The target is the rod shape-determining protein MreB from Alteromonadales, possibly just one domain of it, and the binder is a 122-residue nanobody. Every structure and binding outcome here comes from computation, not measurement.

Target sequence: MLKWIQKKFAPVLYVQIWEDKLKVTDIKTKQTYEDVPLLALQSTKSGKKVIAAIGKEANELTSPDIQVINPFSHPRLLFSDFHVGEKILQHAFSTFYKGKFLKLTPKTVIHPMEKTEGGLL

Starting nanobody: QVQLVESGGGLVQAGGSLRLSCAASGSIFRILPEGWYRQAPGKQRELVAVILDDGWRHYADSVEGRSTISSDNAKNTVYLQLSSLKPEDTAVYYCNALIQESRDSGDDDDYWGQGTQVTVSS

Predicted starting complex, target first:
Amino acid sequence: MLKWIQKKFAPVLYVQIWEDKLKVTDIKTKQTYEDVPLLALQSTKSGKKVIAAIGKEANELTSPDIQVINPFSHPRLLFSDFHVGEKILQHAFSTFYKGKFLKLTPKTVIHPMEKTEGGLL
Amino acid sequence: QVQLVESGGGLVQAGGSLRLSCAASGSIFRILPEGWYRQAPGKQRELVAVILDDGWRHYADSVEGRSTISSDNAKNTVYLQLSSLKPEDTAVYYCNALIQESRDSGDDDDYWGQGTQVTVSS
């Protein structure tokens, strides 16, 4: 039953990654998410880091207690910070669950648009 | 300039079959996911069938068992075979492809055909 529901209702997400752009397309609906792949971490007084912004809004933060990370900027690796990359992808995917009762694991296909020559990805 | 051109629509009696074709032309480096969508009057556009670049296929429930999507990469053409057609299949059918026009990361636009009418009479 869950496999039947998963196949029938889970979104199919096509993910395109550039150094400076992340685009996610729901193949069933053609709804898209497109933003810069930036995550802003804000240091608290206790030394903990919390997410302050994701996407282009992260680029607008210029406080000394804020670190902006692009996990896709490494010249030879698809992502240089797996945890930050995962958070950015989870944020993008969340836009496809709005208004849905059951949050199914999507089928995803990831296509790097750069760094594909010479098998560096 | 990339263009998608659909053909094969028309009027058919219930129980009949149609084969829709979508030919892509222009500056094409790589064709990514390709699919067929349809829109009946007063309804939202819905997926009919999609084929991914790894060969994985997905069909809407309403046409599963009655449809086959296939591709001919040598001709840059995607086909949708519809059989056991019902009046509920009446709609405009649109071809869609996500096409990379050059090897460099420039153009990755979503392309749509102009649509082809399928009308199923009872």
């Amino acid at each position: 039953m869950l496999k039947w529901i998963q196949k029938k209702f889970a979104p199919v997400l096509y993910v395109q990654i550039w150094e400076d752009k992340l685009k996610v397309t729901d193949i069933k609906t053609k709804q898209t998410y497109e933003d810069v792949p930036l995550l802003a971490l804000q240091s608290t007084k206790s030394g903990k880091k919390v997410i302050a912004a994701i996407g282009k809004e992260a680029n607008e933060l210029t406080s000394p207690d804020i670190q902006v990370i692009n996990p896709f900027s490494h010249p030879r690796l698809l992502f240089s910070d797996f945890h930050v990359g995962e958070k950015i992808l989870q944020h993008a995917f969340s836009t496809f669950y709005k208004g849905k009762f059951l949050k199914l694991t999507p089928k995803t296909v990831i296509h790097p648009m750069e760094k594909t020559e010479g098998g560096l990805l | 300039q990339v263009q998608l051109v659909e053909s094969g629509g028309g009027l058919v009696q219930a129980g009949g079959s149609l084969r829709l074709s979508c030919a892509a032309s222009g500056s094409i480096f790589r064709i990514l996911p390709e699919g067929w969508y349809r829109q009946a009057p007063g309804k939202q556009r819905e997926l009919v069938a999609v084929i991914l670049d790894d060969g994985w296929r997905h069909y809407a429930d309403s046409v599963e068992g009655r449809s086959t999507i296939s591709s001919d990469n040598a001709k840059n053409t995607v086909y949708l075979q519809l059989s056991s057609l019902k009046p509920e299949d009446t709609a405009v059918y649109y071809c869609n492809a996500l096409i990379q026009e050059s090897r460099d990361s420039g153009d990755d636009d979503d392309y749509w055909g102009q649509g082809t009418q399928v009308t199923v009479s009872s």

Numbering is sequential along each chain and follows no antibody scheme. The nanobody sits on the target's strands and neighboring loops. In CDR1, Leu32 and Pro33 lie against target Tyr14, with Leu32 also reaching His111. In CDR2, Val50 meets target Ile27, Trp56 covers Val12 and Lys107, and His58 rests on Lys28.

Target Lys30 is held by Asn96 and Asp110 of CDR3 and by framework Tyr37 and Trp112. Binder Asp108 touches target Trp18, while framework Asp61 and Glu64 form salt bridges with target Lys8 and Lys7. Each trial mutates the best design so far, called the template.

## Trial 1: Gln100→Leu

Against the template, the Gln100→Leu variant loses on predicted affinity. This CDR3 glutamine only grazes target Met113. Leucine might seem a natural partner for methionine, but the variant cannot be placed reliably, and so faint a contact does not explain the loss. Gln100 stays.

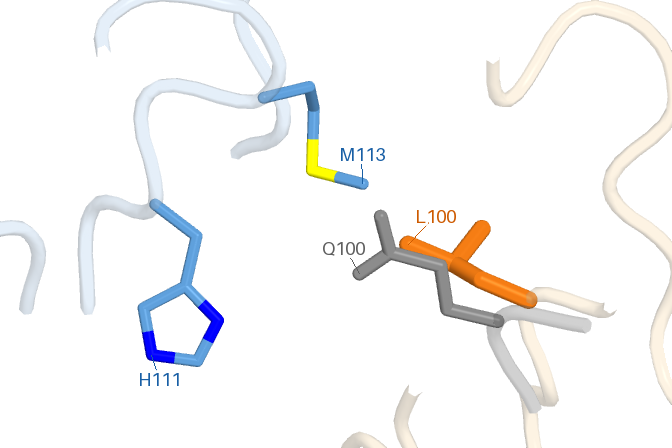
Gln100→Leu near target His111 and Met113, with the old side chain gray, the new one orange and target residues blue. Here and below, any dashes link polar atoms that lie close in one sampled model; some don't hold up in repeat predictions, and the text doesn't count them.

## Trial 2: Leu32→Asp, Leu52→Thr, Asp53→Ser

Bottom line on these three mutations: improved predicted binding. In CDR1, Asp32 hydrogen-bonds to target Tyr14 and His111, where leucine offered only nonpolar contact. In CDR2, Leu52 skimmed target Lys107 and Val109, whereas Thr52 settles against Tyr14. Ser53, like the aspartate before it, hardly reaches target His111, and binder Trp56 gains contact with target Ile27.

A better fit around the tyrosine's ring and hydroxyl is a plausible reason, though no single mutation can take the credit. All three enter the template.

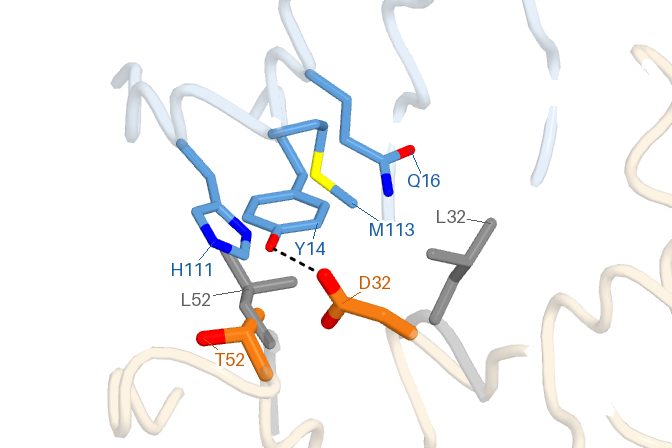
Leu32→Asp and Leu52→Thr near target Tyr14 and His111, with the old binder overlaid on the new pose.

## Trial 3: Asp32→Tyr

Binding after Asp32→Tyr is predicted to be weaker. The hydrogen bonds to target Tyr14 and His111 disappear, and the new ring lies against target Met113 instead. It may be too long for the spot that aspartate occupies. The template keeps Asp32.

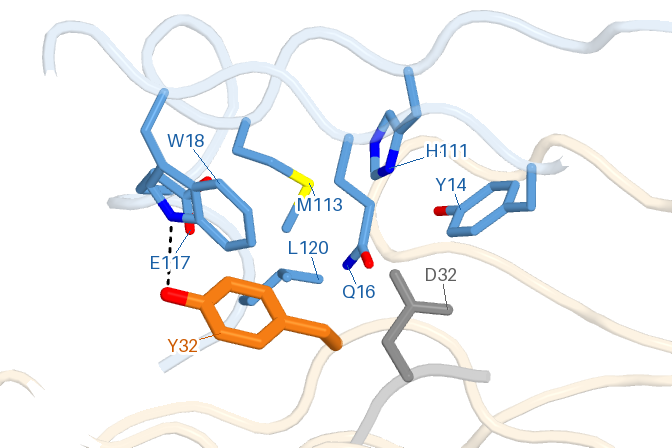
Asp32→Tyr with target Tyr14, His111 and Met113.

## Trial 4: Ser53→Tyr, Trp56→Leu, His58→Trp

Against the template, this triple CDR2 variant loses heavily on predicted affinity. In the template, Trp56 spans target Val12, Ile27 and Val109, His58 also touches Val12, and Ser53 is marginal. The variant has no dependable pose. Shrinking one side chain while enlarging its neighbors may spoil the fit to this hydrophobic patch, but the effects cannot be separated. None is kept.

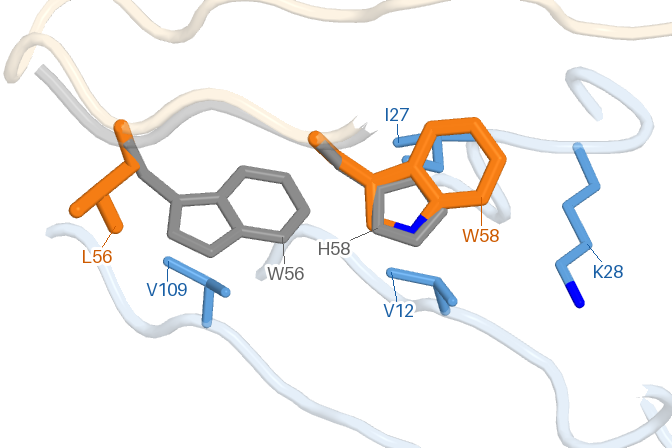
Trp56→Leu and His58→Trp near target Val12, Ile27 and Val109, overlaid on the template's pose.

## Trial 5: Gly106→Phe

Bottom line on Gly106→Phe: much poorer predicted binding. This CDR3 glycine just brushes target Lys21, and the variant's placement is uncertain. A rigid, nonpolar ring may be ill suited to the charged surroundings. The mutation is dropped.

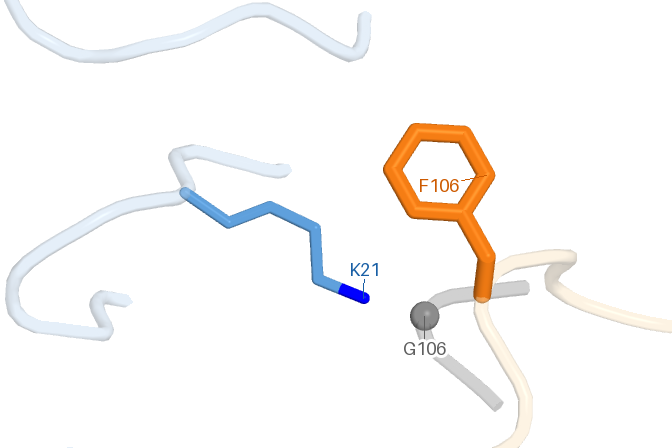
Gly106→Phe near target Lys21, overlaid on the template's pose.

## Trial 6: Arg30→Tyr

Binding after Arg30→Tyr is predicted to be far weaker. Binder Arg30, in CDR1, lies against target Met113, and with tyrosine no trustworthy pose emerges. An aromatic ring can pair well with methionine, so that contact alone does not account for the drop. Arg30 stays.

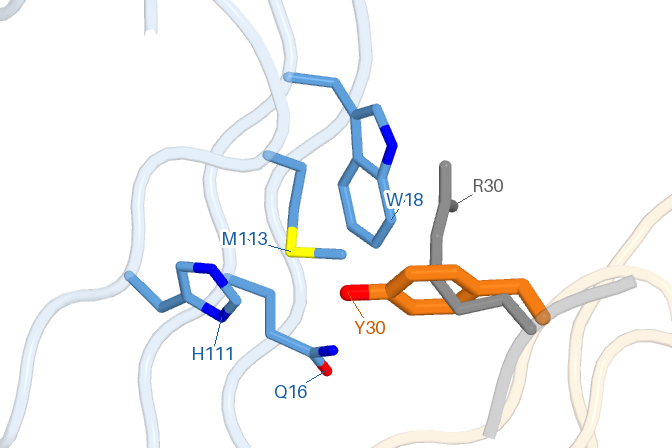
Arg30→Tyr near target Trp18 and Met113, overlaid on the template's pose.

## Trial 7: Asn96→Met

Against the template, the Asn96→Met variant loses by a wide margin on predicted affinity. Asn96, at the base of CDR3, hydrogen-bonds to target Lys30. Methionine is a poor partner for a lysine's charged tip, which may be why the variant finds no clear position. Asn96 is retained.

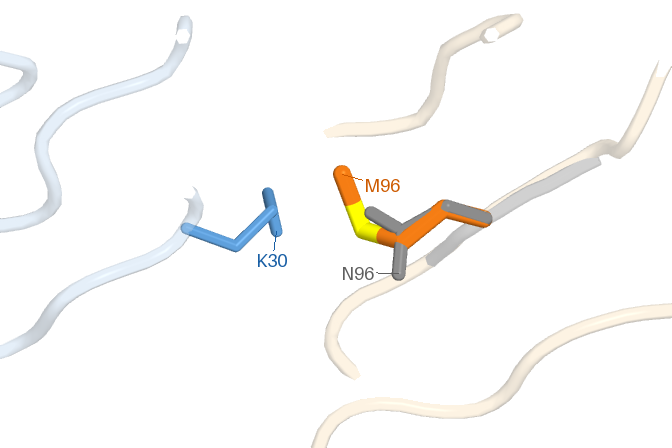
Asn96→Met beside target Lys30, overlaid on the template's pose.

## Trial 8: Trp56→Arg, Leu98→Pro, Asp110→Asn

Bottom line on this combination: much poorer predicted binding. Arg56 brings charge to the hydrophobic target patch that tryptophan covered. Asn110 cannot form aspartate's salt bridge to target Lys30. Pro98 replaces a leucine that lightly touches target Gln16 and Lys23, and it could distort CDR3. Any of these might explain the unresolved pose, and all are discarded.

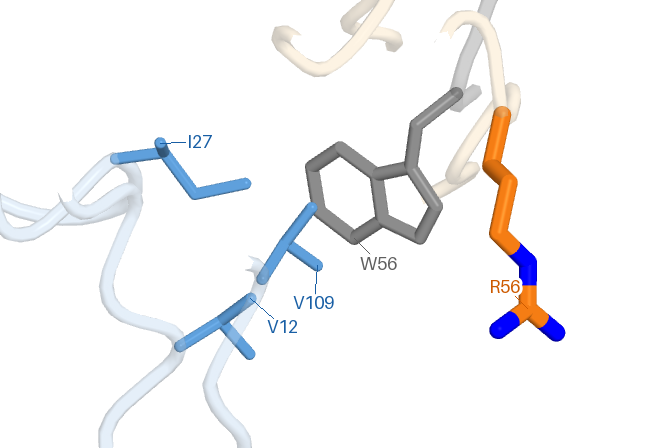
Trp56→Arg near target Val12, Ile27 and Val109, overlaid on the template's pose.

## Trial 9: Arg30→Lys, Val50→Pro, Gly106→Thr

Binding after these three mutations is expected to be far weaker. The template's Arg30 contacts target Met113, its Val50 contacts Ile27, and its Gly106 grazes Lys21. The variant cannot be positioned with confidence. Lysine preserves the charge at position 30, while proline removes a backbone hydrogen-bond donor and could disturb the start of CDR2. The cause is not isolated, and the template stands.

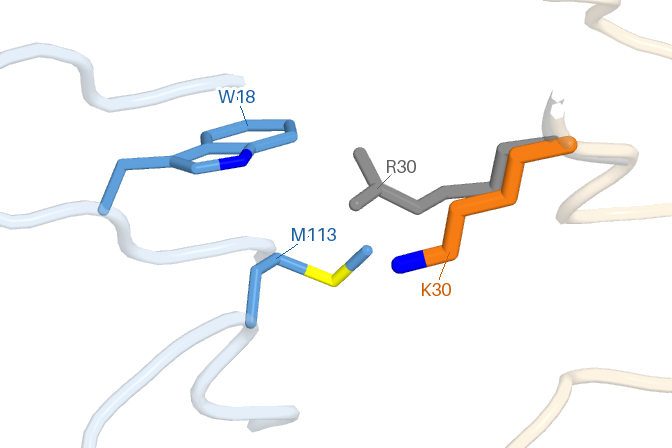
Arg30→Lys near target Trp18 and Met113, overlaid on the template's pose.

## Trial 10: Thr52→Arg

Against the template, the Thr52→Arg variant loses substantially on predicted affinity. Compact Thr52 fits against target Tyr14, and the arginine version yields no reliable complex. A long, charged side chain may be hard to accommodate so close to the target's strands. Thr52 stays.

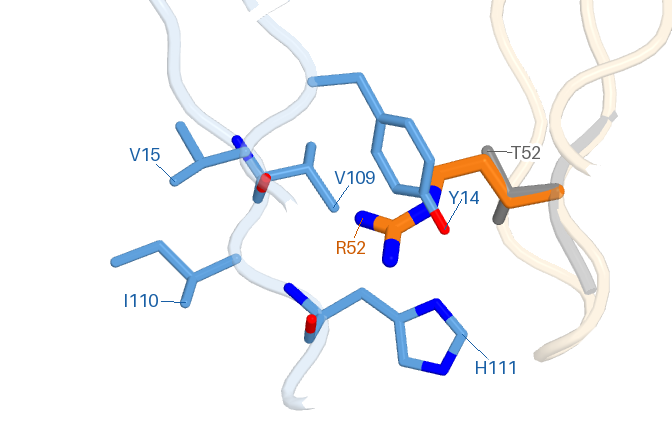
Thr52→Arg near target Tyr14, Val109 and His111, overlaid on the template's pose.

## Trial 11: Pro33→Ala

Bottom line on Pro33→Ala: much poorer predicted binding. The CDR1 proline rests on the target's Tyr14, and the alanine variant's pose is in doubt. A lone methyl group probably offers the aromatic ring too little nonpolar surface. Alanine is not carried forward.

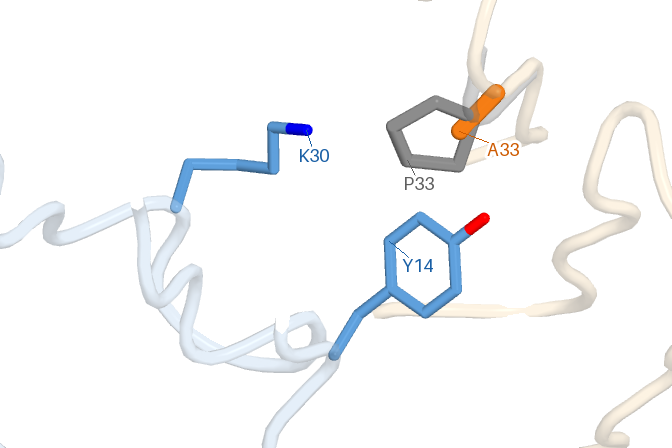
Pro33→Ala with target Tyr14 and Lys30, overlaid on the template's pose.

## Trial 12: Asp32→Arg

Binding after Asp32→Arg is computed to be weaker. Arginine reverses the charge and adds length where aspartate hydrogen-bonds to target Tyr14 and His111, and no convincing pose results. Together with the tyrosine result, this suggests that position 32 prefers a short side chain. Asp32 remains.

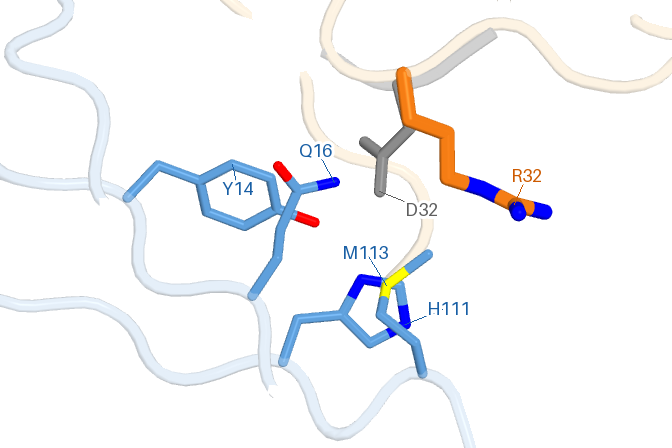
Asp32→Arg near target Tyr14 and His111, overlaid on the template's pose.

## Trial 13: Trp56→Asn

Against the template, the Trp56→Asn variant loses heavily on predicted affinity. Small, polar asparagine cannot match the indole's coverage of target Val12, Ile27 and Val109, and the variant's placement is unreliable. This mutation isolates position 56 and suggests that broad hydrophobic contact matters there. Trp56 is kept.

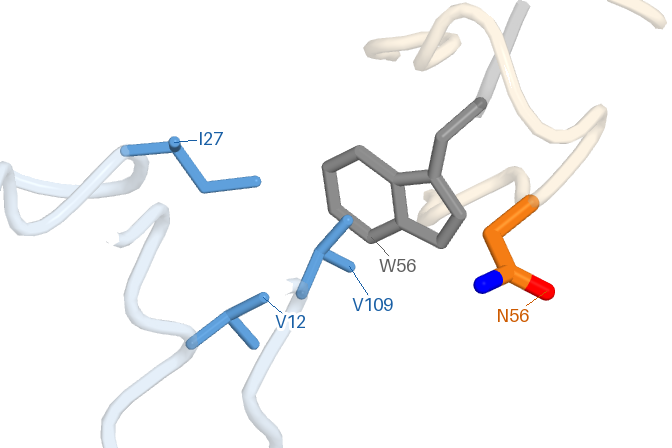
Trp56→Asn with target Val12, Ile27 and Val109.

## Trial 14: Arg30→Trp

Bottom line on Arg30→Trp: much poorer predicted binding. Tryptophan replaces the binder arginine that lies along target Met113, and the pose becomes uncertain. Both aromatic replacements fare badly, so the position may need a slender, flexible side chain, though the contacts do not establish why. Arg30 stays.

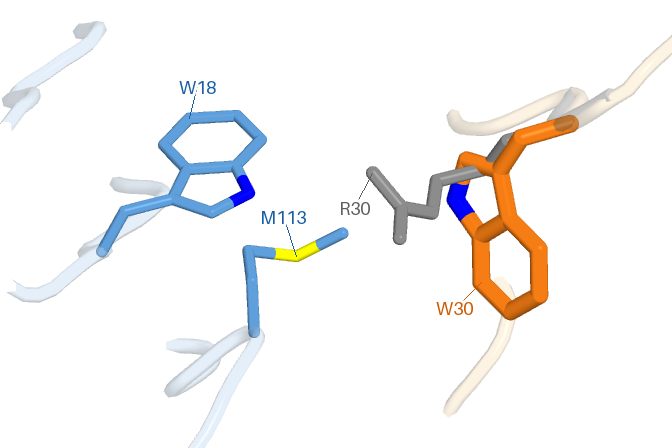
Arg30→Trp near target Trp18 and Met113, overlaid on the template's pose.

## Trial 15: Trp56→Ile, Leu98→Tyr, Asp108→Asn

Binding after these three mutations is predicted to be weaker. The pose shifts. Ile56 touches target Val12 and Lys107 but misses Ile27 and Val109. Tyr98, replacing a marginal leucine, meets target Tyr14 and hydrogen-bonds to Lys30. Position 108 trades its backbone hydrogen bond with target Lys23 for bonds to Tyr14 and Gln16 and contact with Met113.

Elsewhere, binder Asp32 and Thr52 lose interactions with target Tyr14, and binder Leu47 leaves target Ile27. The new contacts apparently do not repay those given up, and none of the mutations is kept.

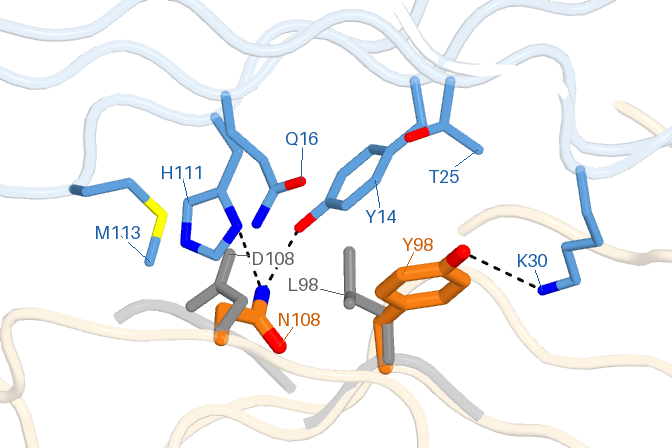
Asp108→Asn and Leu98→Tyr near target Tyr14, Gln16 and Lys30, with the old binder overlaid on the new pose.

## Trial 16: Gly106→Arg

Against the template, the Gly106→Arg variant wins on predicted affinity. Where glycine scarcely reached target Lys21, arginine lies against target Trp18, forms a salt bridge with Asp20 and makes a backbone hydrogen bond with Lys21. Given the phenylalanine result, the benefit probably comes from flexible reach and positive charge more than from bulk. Arg106 joins the template.

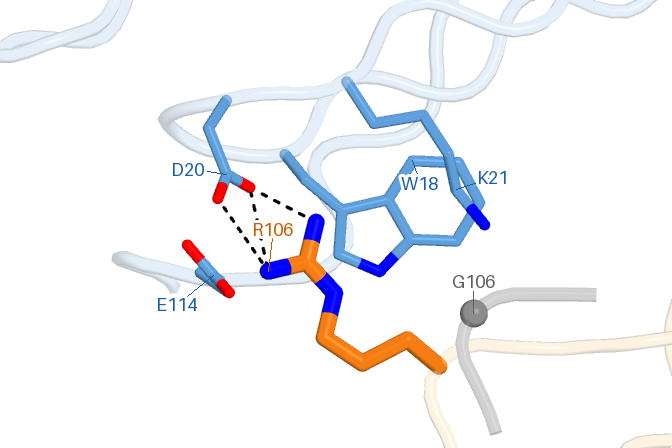
Gly106→Arg with target Trp18, Asp20, Lys21 and Glu114.

## Trial 17: Pro33→Leu

Bottom line on Pro33→Leu: improved predicted binding. Leucine keeps the contact with target Tyr14 while its surroundings adjust. Binder Asp32 exchanges its earlier hydrogen bonds to target Tyr14 and His111 for a backbone bond with Tyr14. Binder Arg106 gains a backbone bond with target Trp18, and binder Arg30 leaves target Met113.

With alanine worse and leucine better than proline, nonpolar size seems to matter more here than rigidity. Leu33 joins the template.

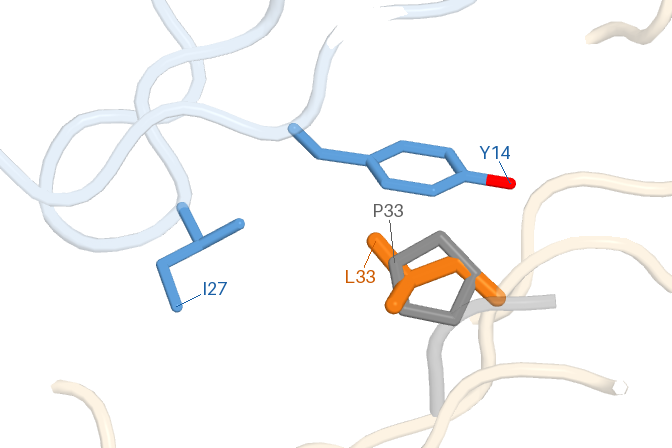
Pro33→Leu with target Tyr14 and Ile27.

## Trial 18: Asn96→Tyr

Binding after Asn96→Tyr is expected to be weaker. Tyrosine still hydrogen-bonds to target Lys30 and also lies along it, and binder Trp56 picks up contact with target Ile27. However, binder Asp110 loses its salt bridge to Lys30, and binder Asp108 loses its backbone bond with target Lys23. The larger ring probably displaces these CDR3 partners. Asn96 stays.

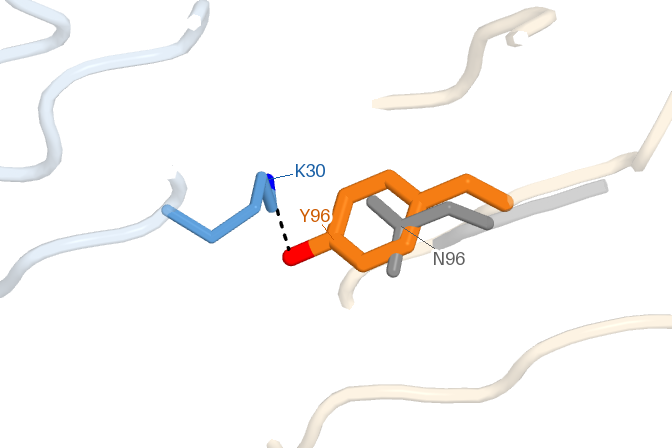
Asn96→Tyr beside target Lys30.

## What this target wants

The best design is the template from trial 17, carrying Leu32→Asp, Pro33→Leu, Leu52→Thr, Asp53→Ser and Gly106→Arg. It is predicted to bind far better than the starting nanobody, with moderate confidence in the interface.

Final nanobody: QVQLVESGGGLVQAGGSLRLSCAASGSIFRIDLEGWYRQAPGKQRELVAVITSDGWRHYADSVEGRSTISSDNAKNTVYLQLSSLKPEDTAVYYCNALIQESRDSRDDDDYWGQGTQVTVSS

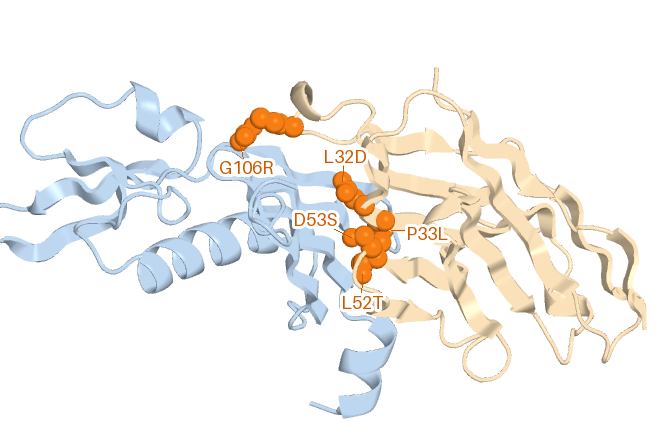
The final complex, with the target pale blue, the binder pale orange and side chains that differ from the start as orange spheres.

The predictions favor close cover of target Tyr14, supplied by binder Asp32, Leu33, Thr52 and Leu98. That means short side chains at 32 and 52 and a sizable aliphatic one at 33. The target's Val12, Ile27 and Val109 call for hydrophobic surface, provided by binder Trp56 together with Leu47, Val50 and His58.

The target's charged residues are best met with complementary partners. Its Lys30 takes a compact hydrogen-bond acceptor at binder position 96 and an acid at 110, flanked by aromatic Tyr37 and Trp112. Binder Arg106 pairs with target Asp20 and Glu114. Binder Asp107 and Asp108 engage the target's Lys21 and Lys23 region, although Asp107 sits near the like charge of target Glu34.

The predictions disfavor aromatics at binder positions 30, 32, 96 and 106, arginine at 32 or 52, and leucine at 100. They also disfavor alanine at 33, asparagine at 56 and methionine at 96. Added contacts tend to be poor trades when they cost the existing hold on target Tyr14 or Lys30.